# Side-chain replacements in a minibinder against UPF0301 protein GX614_04215

The target was UPF0301 protein GX614_04215, from Myxococcota.

Target sequence: MLHSIAQGLLIASPGLDCPFFGRSVVLMVDHGEEGSFGFALTKPSQLRFSRLRDELGLEGKRELPVLYGGPVETNSGWFLFERDPDEELGDDAIAIGDRLACSASIQRIQRFEREAPEDRRGLFFLGYSGWGPGQLEEEFKQGSWIPADLDPSLIFERDVDERWRAALDSLGIDPAFFVSRGGPAS

Starting binder sequence: MSPAEEIARLFEELKAEGKSPREIKEEVDRLARERGWDRDAELMEAAREYGEEILLYFVIANLLEQ

This is the structural model for those sequences.
């Protein structure tokens, strides 16, 4: 079961009480014995991608969404992008399933701007979400996360503030059920 | 003055002086080390309270160091 979440989505359970991860959806990139790594899809930034691109001296006109990927290293930047399944990624990108990849390389941003078909989508993340060894497994045992498959519409198309509820809806899960089922907290 | 406010004021001062993203990052890093602050936490608080532009400068500095 834990292998199946290595490159999928984690949906915060309605009962998860955490300032950053409550009502979040996280795109998982890697999961293994050393821990786990991913990007939250539910925390928007007001920073403009065009500002970043221009200051880096890069060509292009795309205005990609900028999100906070997690509380770790929020001054780092990560580029998530659509790709062909047979595209060679080299050492500077991590494949996510057959059609996505992420990278912290300026060269990948520039290549995407210059060469990708106009309908290819991307996101830019400030920081990332990390779990130490065994931490995610323990959080699953506590019921903190609901796993789901990759879903491009959640990643690229849904409004950021709607993603958590849309993810639950796609699985037939009503968040009000958890609150009403919990019985008196008092 | 909170750590986040000190960082935000240093950022605005250095930006007004025309310092590069790398120079600004280096000076904020130095201040945080001197004071024993958790730089990442205080940088986020500065961005939340005083504007996200400081994060842009840090991200640019880090990307350019590649």
């Amino acid at each position: 079961m834990l292998h199946s979440i290595a490159q999928g989505l984690l949906i915060a359970s309605p009962g998860l009480d955490c300032p950053f991860f409550g009502r979040s959806v996280v795109l998982m990139v890697d999961h293994g014995e050393e821990g786990s790594f991913g990007f939250a899809l539910t925390k928007p930034s007001q920073l403009r991608f065009s500002r970043l691109r221009d200051e880096l001296g890069l060509e292009g006109k795309r205005e990609l969404p900028v999100l906070y990927g997690g509380p770790v290293e929020t001054n780092s930047g990560w580029f998530l992008f659509e790709r062909d399944p047979d595209e060679e990624l080299g050492d500077d990108a991590i494949a996510i399933g057959d059609r996505l990849a992420c990278s912290a390389s300026i060269q990948r941003i520039q290549r995407f701007e210059r060469e990708a078909p106009e309908d290819r989508r991307g996101l830019f993340f400030l920081g990332y979400s990390g779990w130490g060894p065994g931490q995610l497994e323990e959080e699953f045992k506590q019921g903190s996360w609901i796993p789901a498959d990759l879903d491009p519409s959640l990643i690229f198309e849904r409004d950021v503030d709607e993603r958590w509820r849309a993810a639950l809806d796609s699985l037939g899960i009503d968040p009000a059920f958890f609150v009403s089922r919990g019985g008196p907290a008092s | 003055m909170s750590p986040a406010e000190e960082i935000a004021r240093l950022f605005e001062e250095l930006k007004a002086e025309g310092k590069s993203p790398r120079e600004i990052k280096e000076e904020v890093d130095r201040l945080a080390r001197e004071r024993g602050w958790d730089r990442d936490a205080e940088l986020m608080e500065a961005a939340r309270e005083y504007g996200e532009e400081i994060l842009l400068y840090f991200v640019i500095a880090n990307l350019l160091e590649q």

All structures and outcomes were computed predictions, and none was measured in a laboratory.

## E53I and F58Q

With E53I and F58Q in the binder, predicted binding fell sharply from that of the starting design. E53 had formed a salt bridge with target R51, and F58 had rested against target N75, both from the binder's fourth helix. The candidate could not be placed reliably on the target, and the paired change left the responsibility of each replacement open.

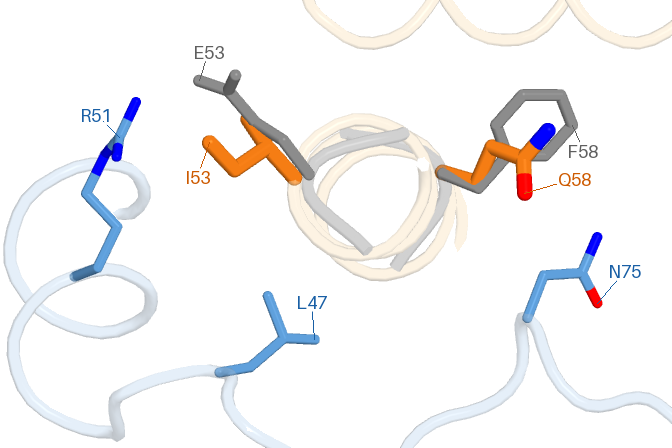
E53I and F58Q are shown near target L47, R51 and N75, with old side chains in gray, new ones in orange and target residues in blue. Here and below, any dashes link polar atoms that lie close in one sampled model; the text goes by what most predictions agree on, which may be fewer bonds.

## I54V

I54V improved predicted binding over the starting design, and this candidate became the current lead. Neither side chain at this fourth-helix position kept a contact with the target, but the neighboring binder residue L55 gained one with target N75. Removing a methyl group may have let the helix settle differently.

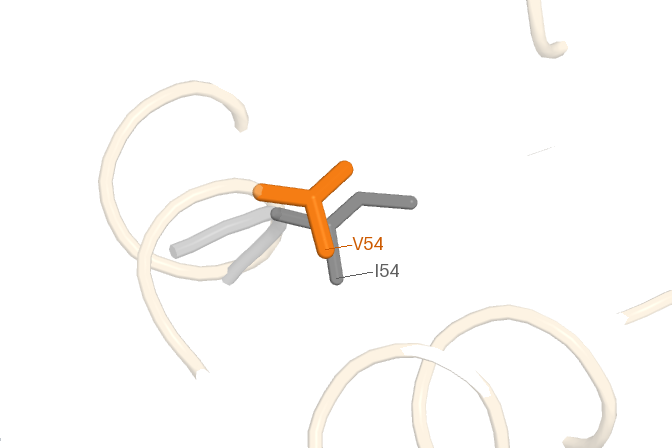
I54V is shown, with no target residue close enough to draw.

## E17Q

Adding E17Q to the current lead left its modelled grip about the same, and the replacement was set aside. Neither glutamate nor glutamine engaged the target from this site in the first helix, so the charge appeared to matter little.

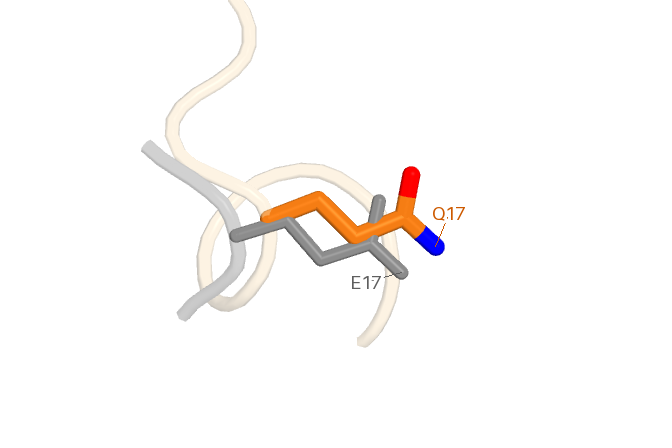
E17Q is shown, with no target residue nearby.

## E52L and L64W

Next to the current lead, the candidate with E52L and L64W was predicted to bind far worse. In the fourth helix, E52 had hydrogen-bonded to target S45, Y68 and the backbone of Q46, while binder L64 had lain against target L56 and I106. No dependable arrangement of the complex emerged. Leucine could not supply those hydrogen bonds, and tryptophan may have been too bulky, but the two effects were not separated.

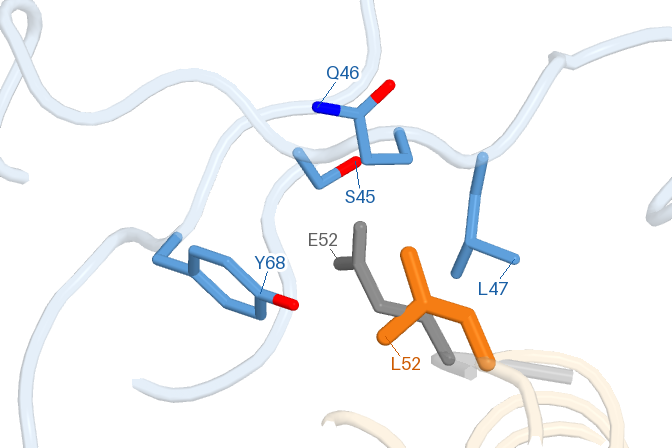
E52L is shown beside target S45, Q46, L47 and Y68.

## E6Q

Predicted binding stayed roughly level with E6Q, which was not kept. This first-helix position had no lasting contact with the target before or after its charge was removed.

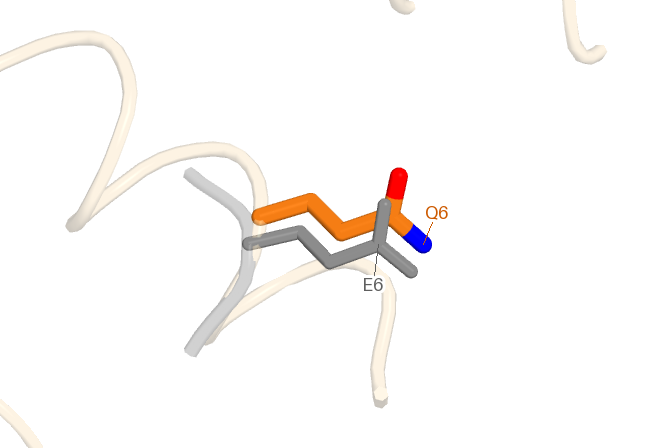
E6Q is shown, with no target residue within drawing range.

## L43K

L43K weakened predicted binding relative to the current lead. Leucine and lysine alike only grazed target N75 from the third helix, but binder L55 lost its contact with that residue. A charge in place of a hydrophobic side chain may have disturbed the packing of the binder's helices.

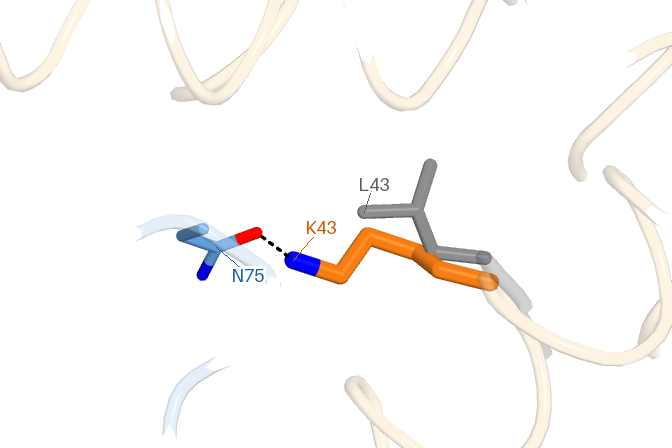
L43K is shown beside target N75.

## D40Q and E53Y

Introducing D40Q and E53Y greatly loosened the current lead's modelled grip. D40, in the third helix, had only brushed target N75, whereas E53 had paired with target R51. The candidate had no trustworthy bound position. Loss of the salt bridge was a plausible cause, although D40Q could have contributed.

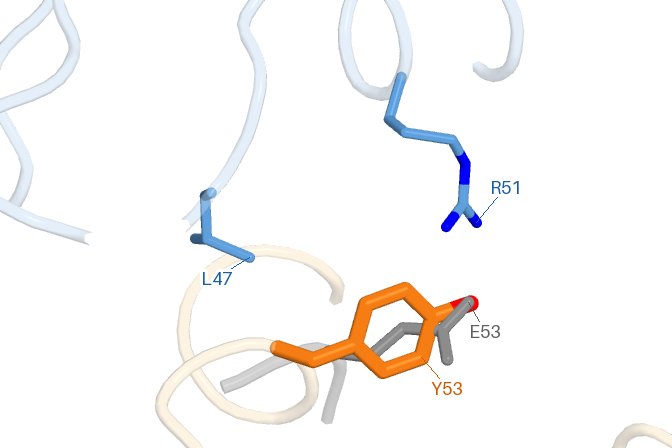
E53Y is shown laid onto the earlier design's pose, near target L47 and R51.

## L56I

Compared with the current lead, the L56I candidate was expected to bind far worse. Binder L56, in the fourth helix, had nestled among target L47, R51 and L52, and isoleucine reached only the first two. Binder E53 gained packing against target R51, while binder L55 lost target N75. Isoleucine has the same volume as leucine but branches nearer the backbone, which suggested that this patch was sensitive to shape.

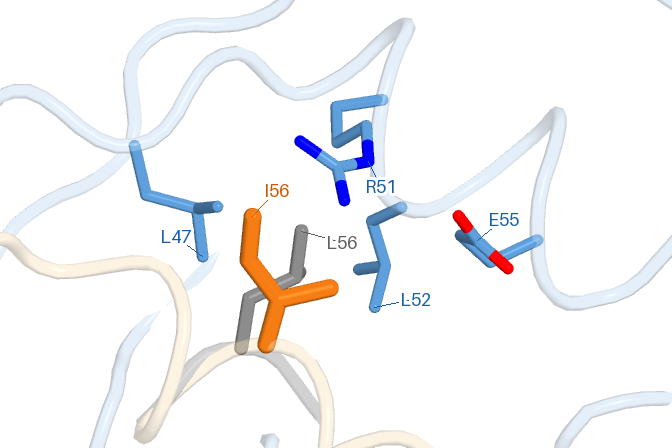
L56I is shown among target L47, R51, L52 and E55.

## E53Q

With E53Q alone, predicted binding dropped steeply, and the binder could no longer be positioned with confidence. Glutamine retains roughly the size of glutamate and can form hydrogen bonds, but lacks the charge needed for a salt bridge with target R51. The result pointed to that charge as important, in keeping with both earlier candidates that had removed it.

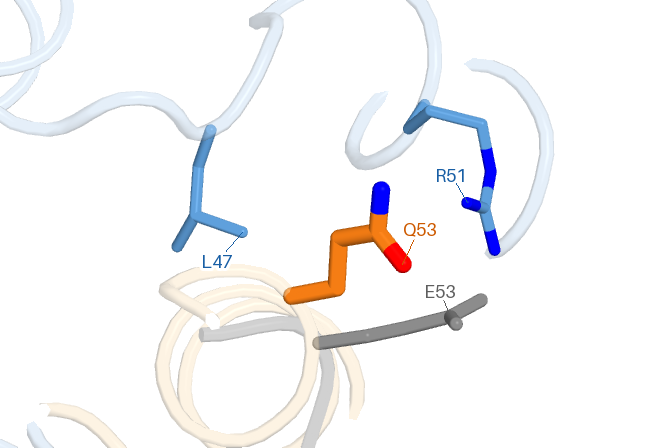
E53Q is shown superimposed on the earlier design's pose, near target L47 and R51.

## E17Q and F58M

E17Q with F58M strengthened predicted binding, and both joined I54V in the current lead. Q17 still made no steady contact, and M58 only skimmed target N75, against which phenylalanine had packed. In the third helix, R39 gained a hydrogen bond to target N75, and D40 met target E73 and hydrogen-bonded to its backbone. Binder M44 lost target Y68, and binder L55 lost target N75.

Since E17Q alone had been neutral, F58M was the likelier cause, though it was never tested alone. The slimmer, more flexible methionine may have let the third helix approach this target loop.

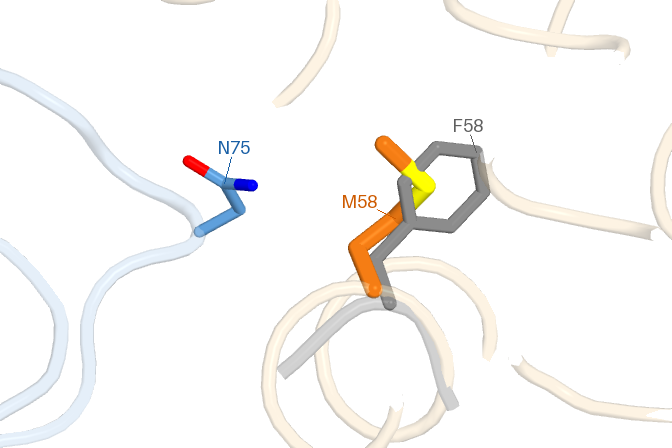
F58M is shown beside target N75.

## E52P

Placing E52P in the current lead loosened its predicted hold. Proline touched only target L47, giving up glutamate's hydrogen bonds to target S45, Q46 and Y68. Elsewhere, binder M44 regained target Y68 and binder I60 reached target L52 and L56, while binder N62 lost its packing against target N75. The added contacts apparently did not offset the lost polar network, and proline may also have strained the helix.

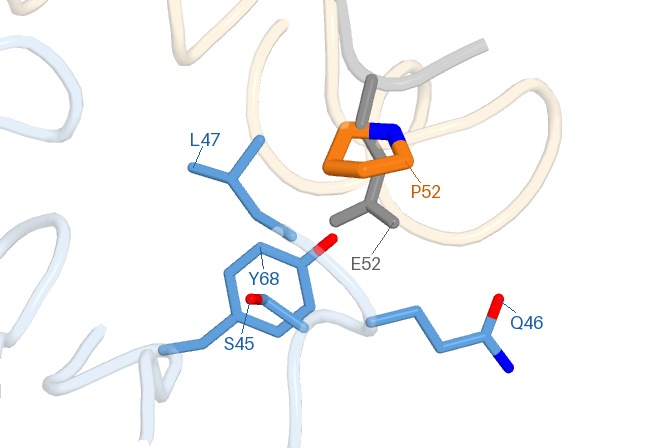
E52P is shown beside target S45, Q46, L47 and Y68.

## F11Y

The F11Y candidate was predicted to bind better than the current lead and took its place. Neither aromatic residue made steady contact with the target from the first helix. However, binder E52 gained a hydrogen bond to the backbone of target L47, and binder Y57 gained one to target E55. Packing of E52 against target Y68 and of binder L55 against target T74 was lost. The benefit was presumably indirect, and the contacts did not reveal how the added hydroxyl produced it.

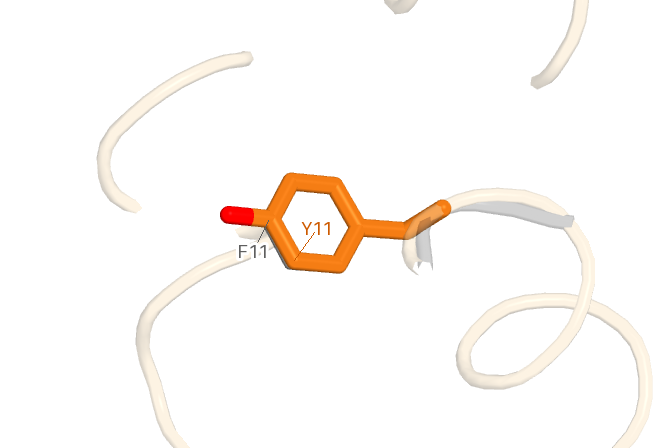
F11Y is shown, with no target residue near enough to include.

## D40G and E52Q

Computed binding went far down with D40G and E52Q, and no reliable complex was obtained. By this stage D40 had been hydrogen-bonding to target E73 and T74, and E52 to target S45, Q46, L47 and Y68. Glycine removed one side chain and glutamine neutralized the other, so two polar anchors changed together and neither could be singled out.

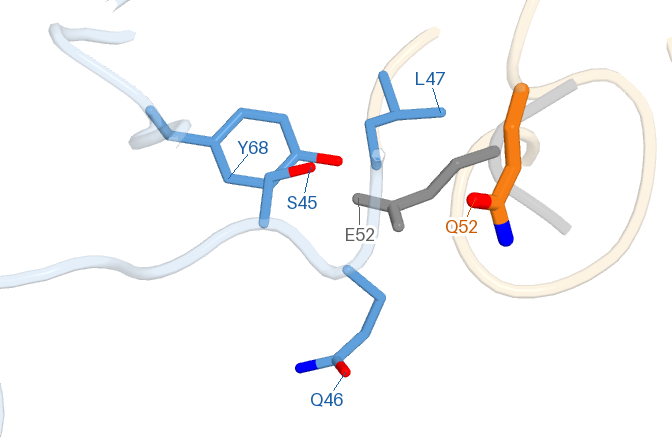
E52Q is shown laid onto the earlier design's pose, beside target S45, Q46, L47 and Y68.

## K25N

K25N made predicted binding deteriorate greatly against the current lead. Both residues had only marginal contact with target N75 from the second helix. Binder M58 and N62 gained contacts with N75, as did V59 with target S76, but binder Y57 lost its hydrogen bond to target E55 and binder L63 lost target G77. Asparagine suits helices less well than lysine, but these mixed changes did not clearly explain so large a loss.

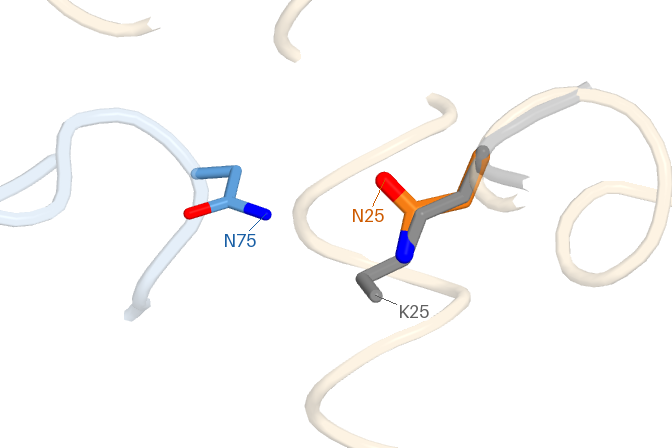
K25N is shown near target N75.

## N62S and Q66N

Grafting N62S and Q66N onto the current lead left its modelled grip essentially unchanged, and neither was retained. Late in the fourth helix, S62 hydrogen-bonded to target N75, where asparagine had simply packed. At the binder's end, N66 exchanged packing against target A104 for a hydrogen bond to its backbone. Binder E52 lost its bond to the backbone of target L47, so gains and losses may have cancelled.

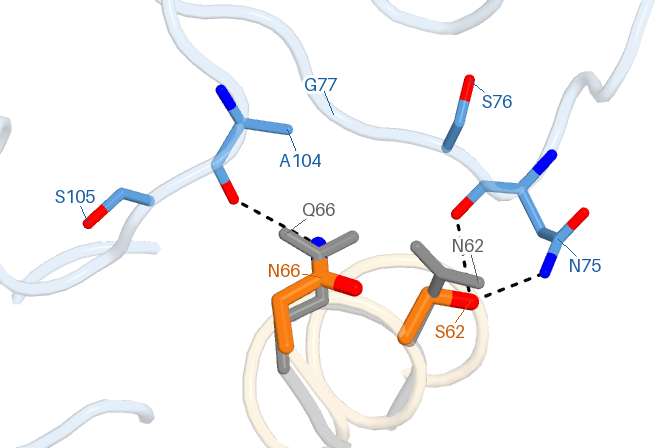
N62S and Q66N are shown near target N75, S76, G77, A104 and S105.

## L56V

Beside the current lead, the L56V candidate was predicted to bind much more weakly. Valine kept target L47 but lost leucine's contacts with target R51 and L52. Binder E52 also lost packing against target S45, and Y57 its bond to target E55, although binder Q66 gained a bond to the backbone of target I106. As with isoleucine, a side chain branching close to the backbone seemed unable to fill the site.

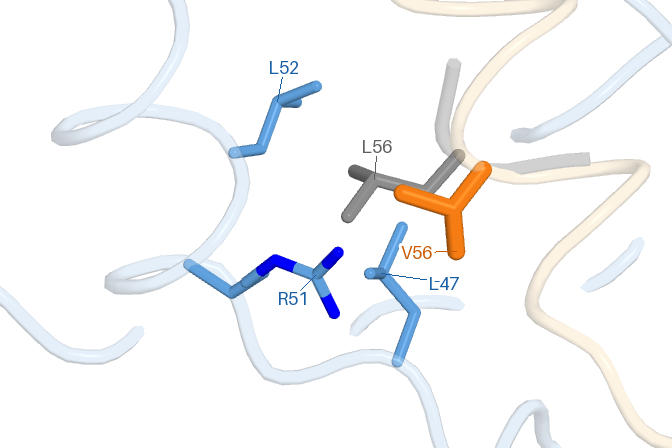
L56V is shown among target L47, R51 and L52.

## Q66R

Expected binding hardly moved with Q66R, and the current lead was retained. Arginine lay against target A104 as glutamine had, suggesting that the binder's last residue tolerated added length and charge.

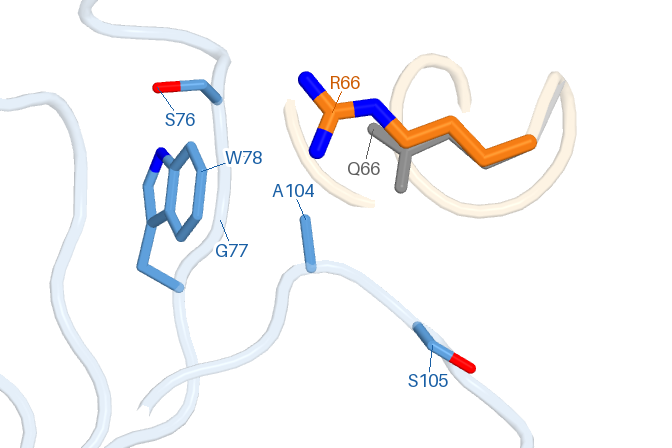
Q66R is shown near target S76, G77, W78, A104 and S105.

## M44Y and E52V

M44Y with E52V reduced predicted binding relative to the current lead. In the third helix, M44 had touched target F20, P71 and T74, whereas tyrosine touched F20 and Y68. V52 packed against target Q46, L47 and Y68 but made none of glutamate's hydrogen bonds. Binder A47 and M58 gained contacts, while D40 lost a hydrogen bond and packing with target T74, and V59 lost target F124. The missing polar bonds offered one explanation, but either replacement could have been responsible.

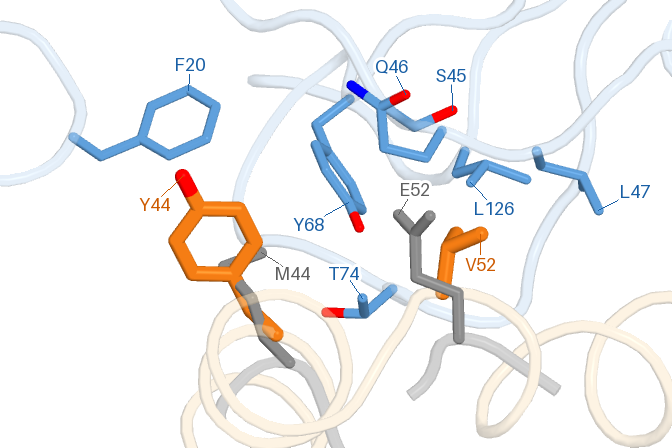
E52V and M44Y are shown near target F20, S45, Q46, L47, Y68, T74 and L126.

## The final design and the target's preferences

The best design carried F11Y, E17Q, I54V and F58M. It had a confidently modelled interface and was predicted to bind far better than the starting binder.

Final sequence: MSPAEEIARLYEELKAQGKSPREIKEEVDRLARERGWDRDAELMEAAREYGEEVLLYMVIANLLEQ

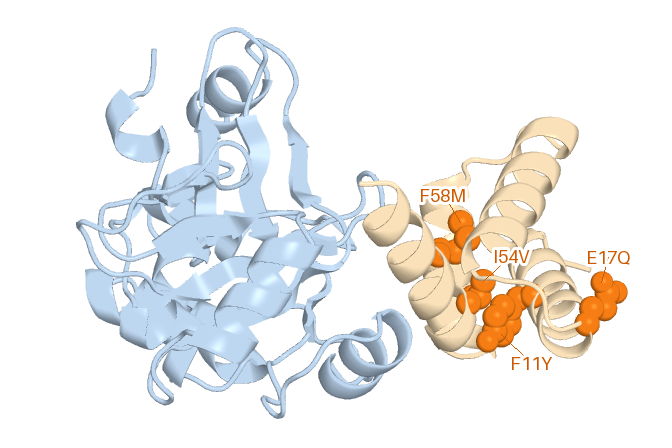
The final complex is shown with the target in pale blue, the binder in pale orange and the side chains that differ from the start as orange spheres.

The predictions favored an interface centered on the binder's fourth helix. They preferred glutamate at 52 for hydrogen bonds to target S45, Q46, L47 and Y68, a negative charge at 53 opposite target R51, and leucine at 56 against target L47, R51 and L52. Hydrophobic binder residues L55, V59, I60, L63 and L64 extended this surface, and Y57 bonded to target E55. From the third helix, R39, D40 and M44 engaged the target loop spanning P71 to N75. None of these supporting residues was varied alone.

The predicted gains came from modest changes outside the main contacts: valine at 54, tyrosine at 11 and probably methionine at 58. Binder positions 6, 17, 62 and 66 tolerated the polar replacements tried. The predictions argued against neutralizing E53, putting isoleucine or valine at 56, or introducing L43K or K25N, and they disfavored every candidate that gave up E52.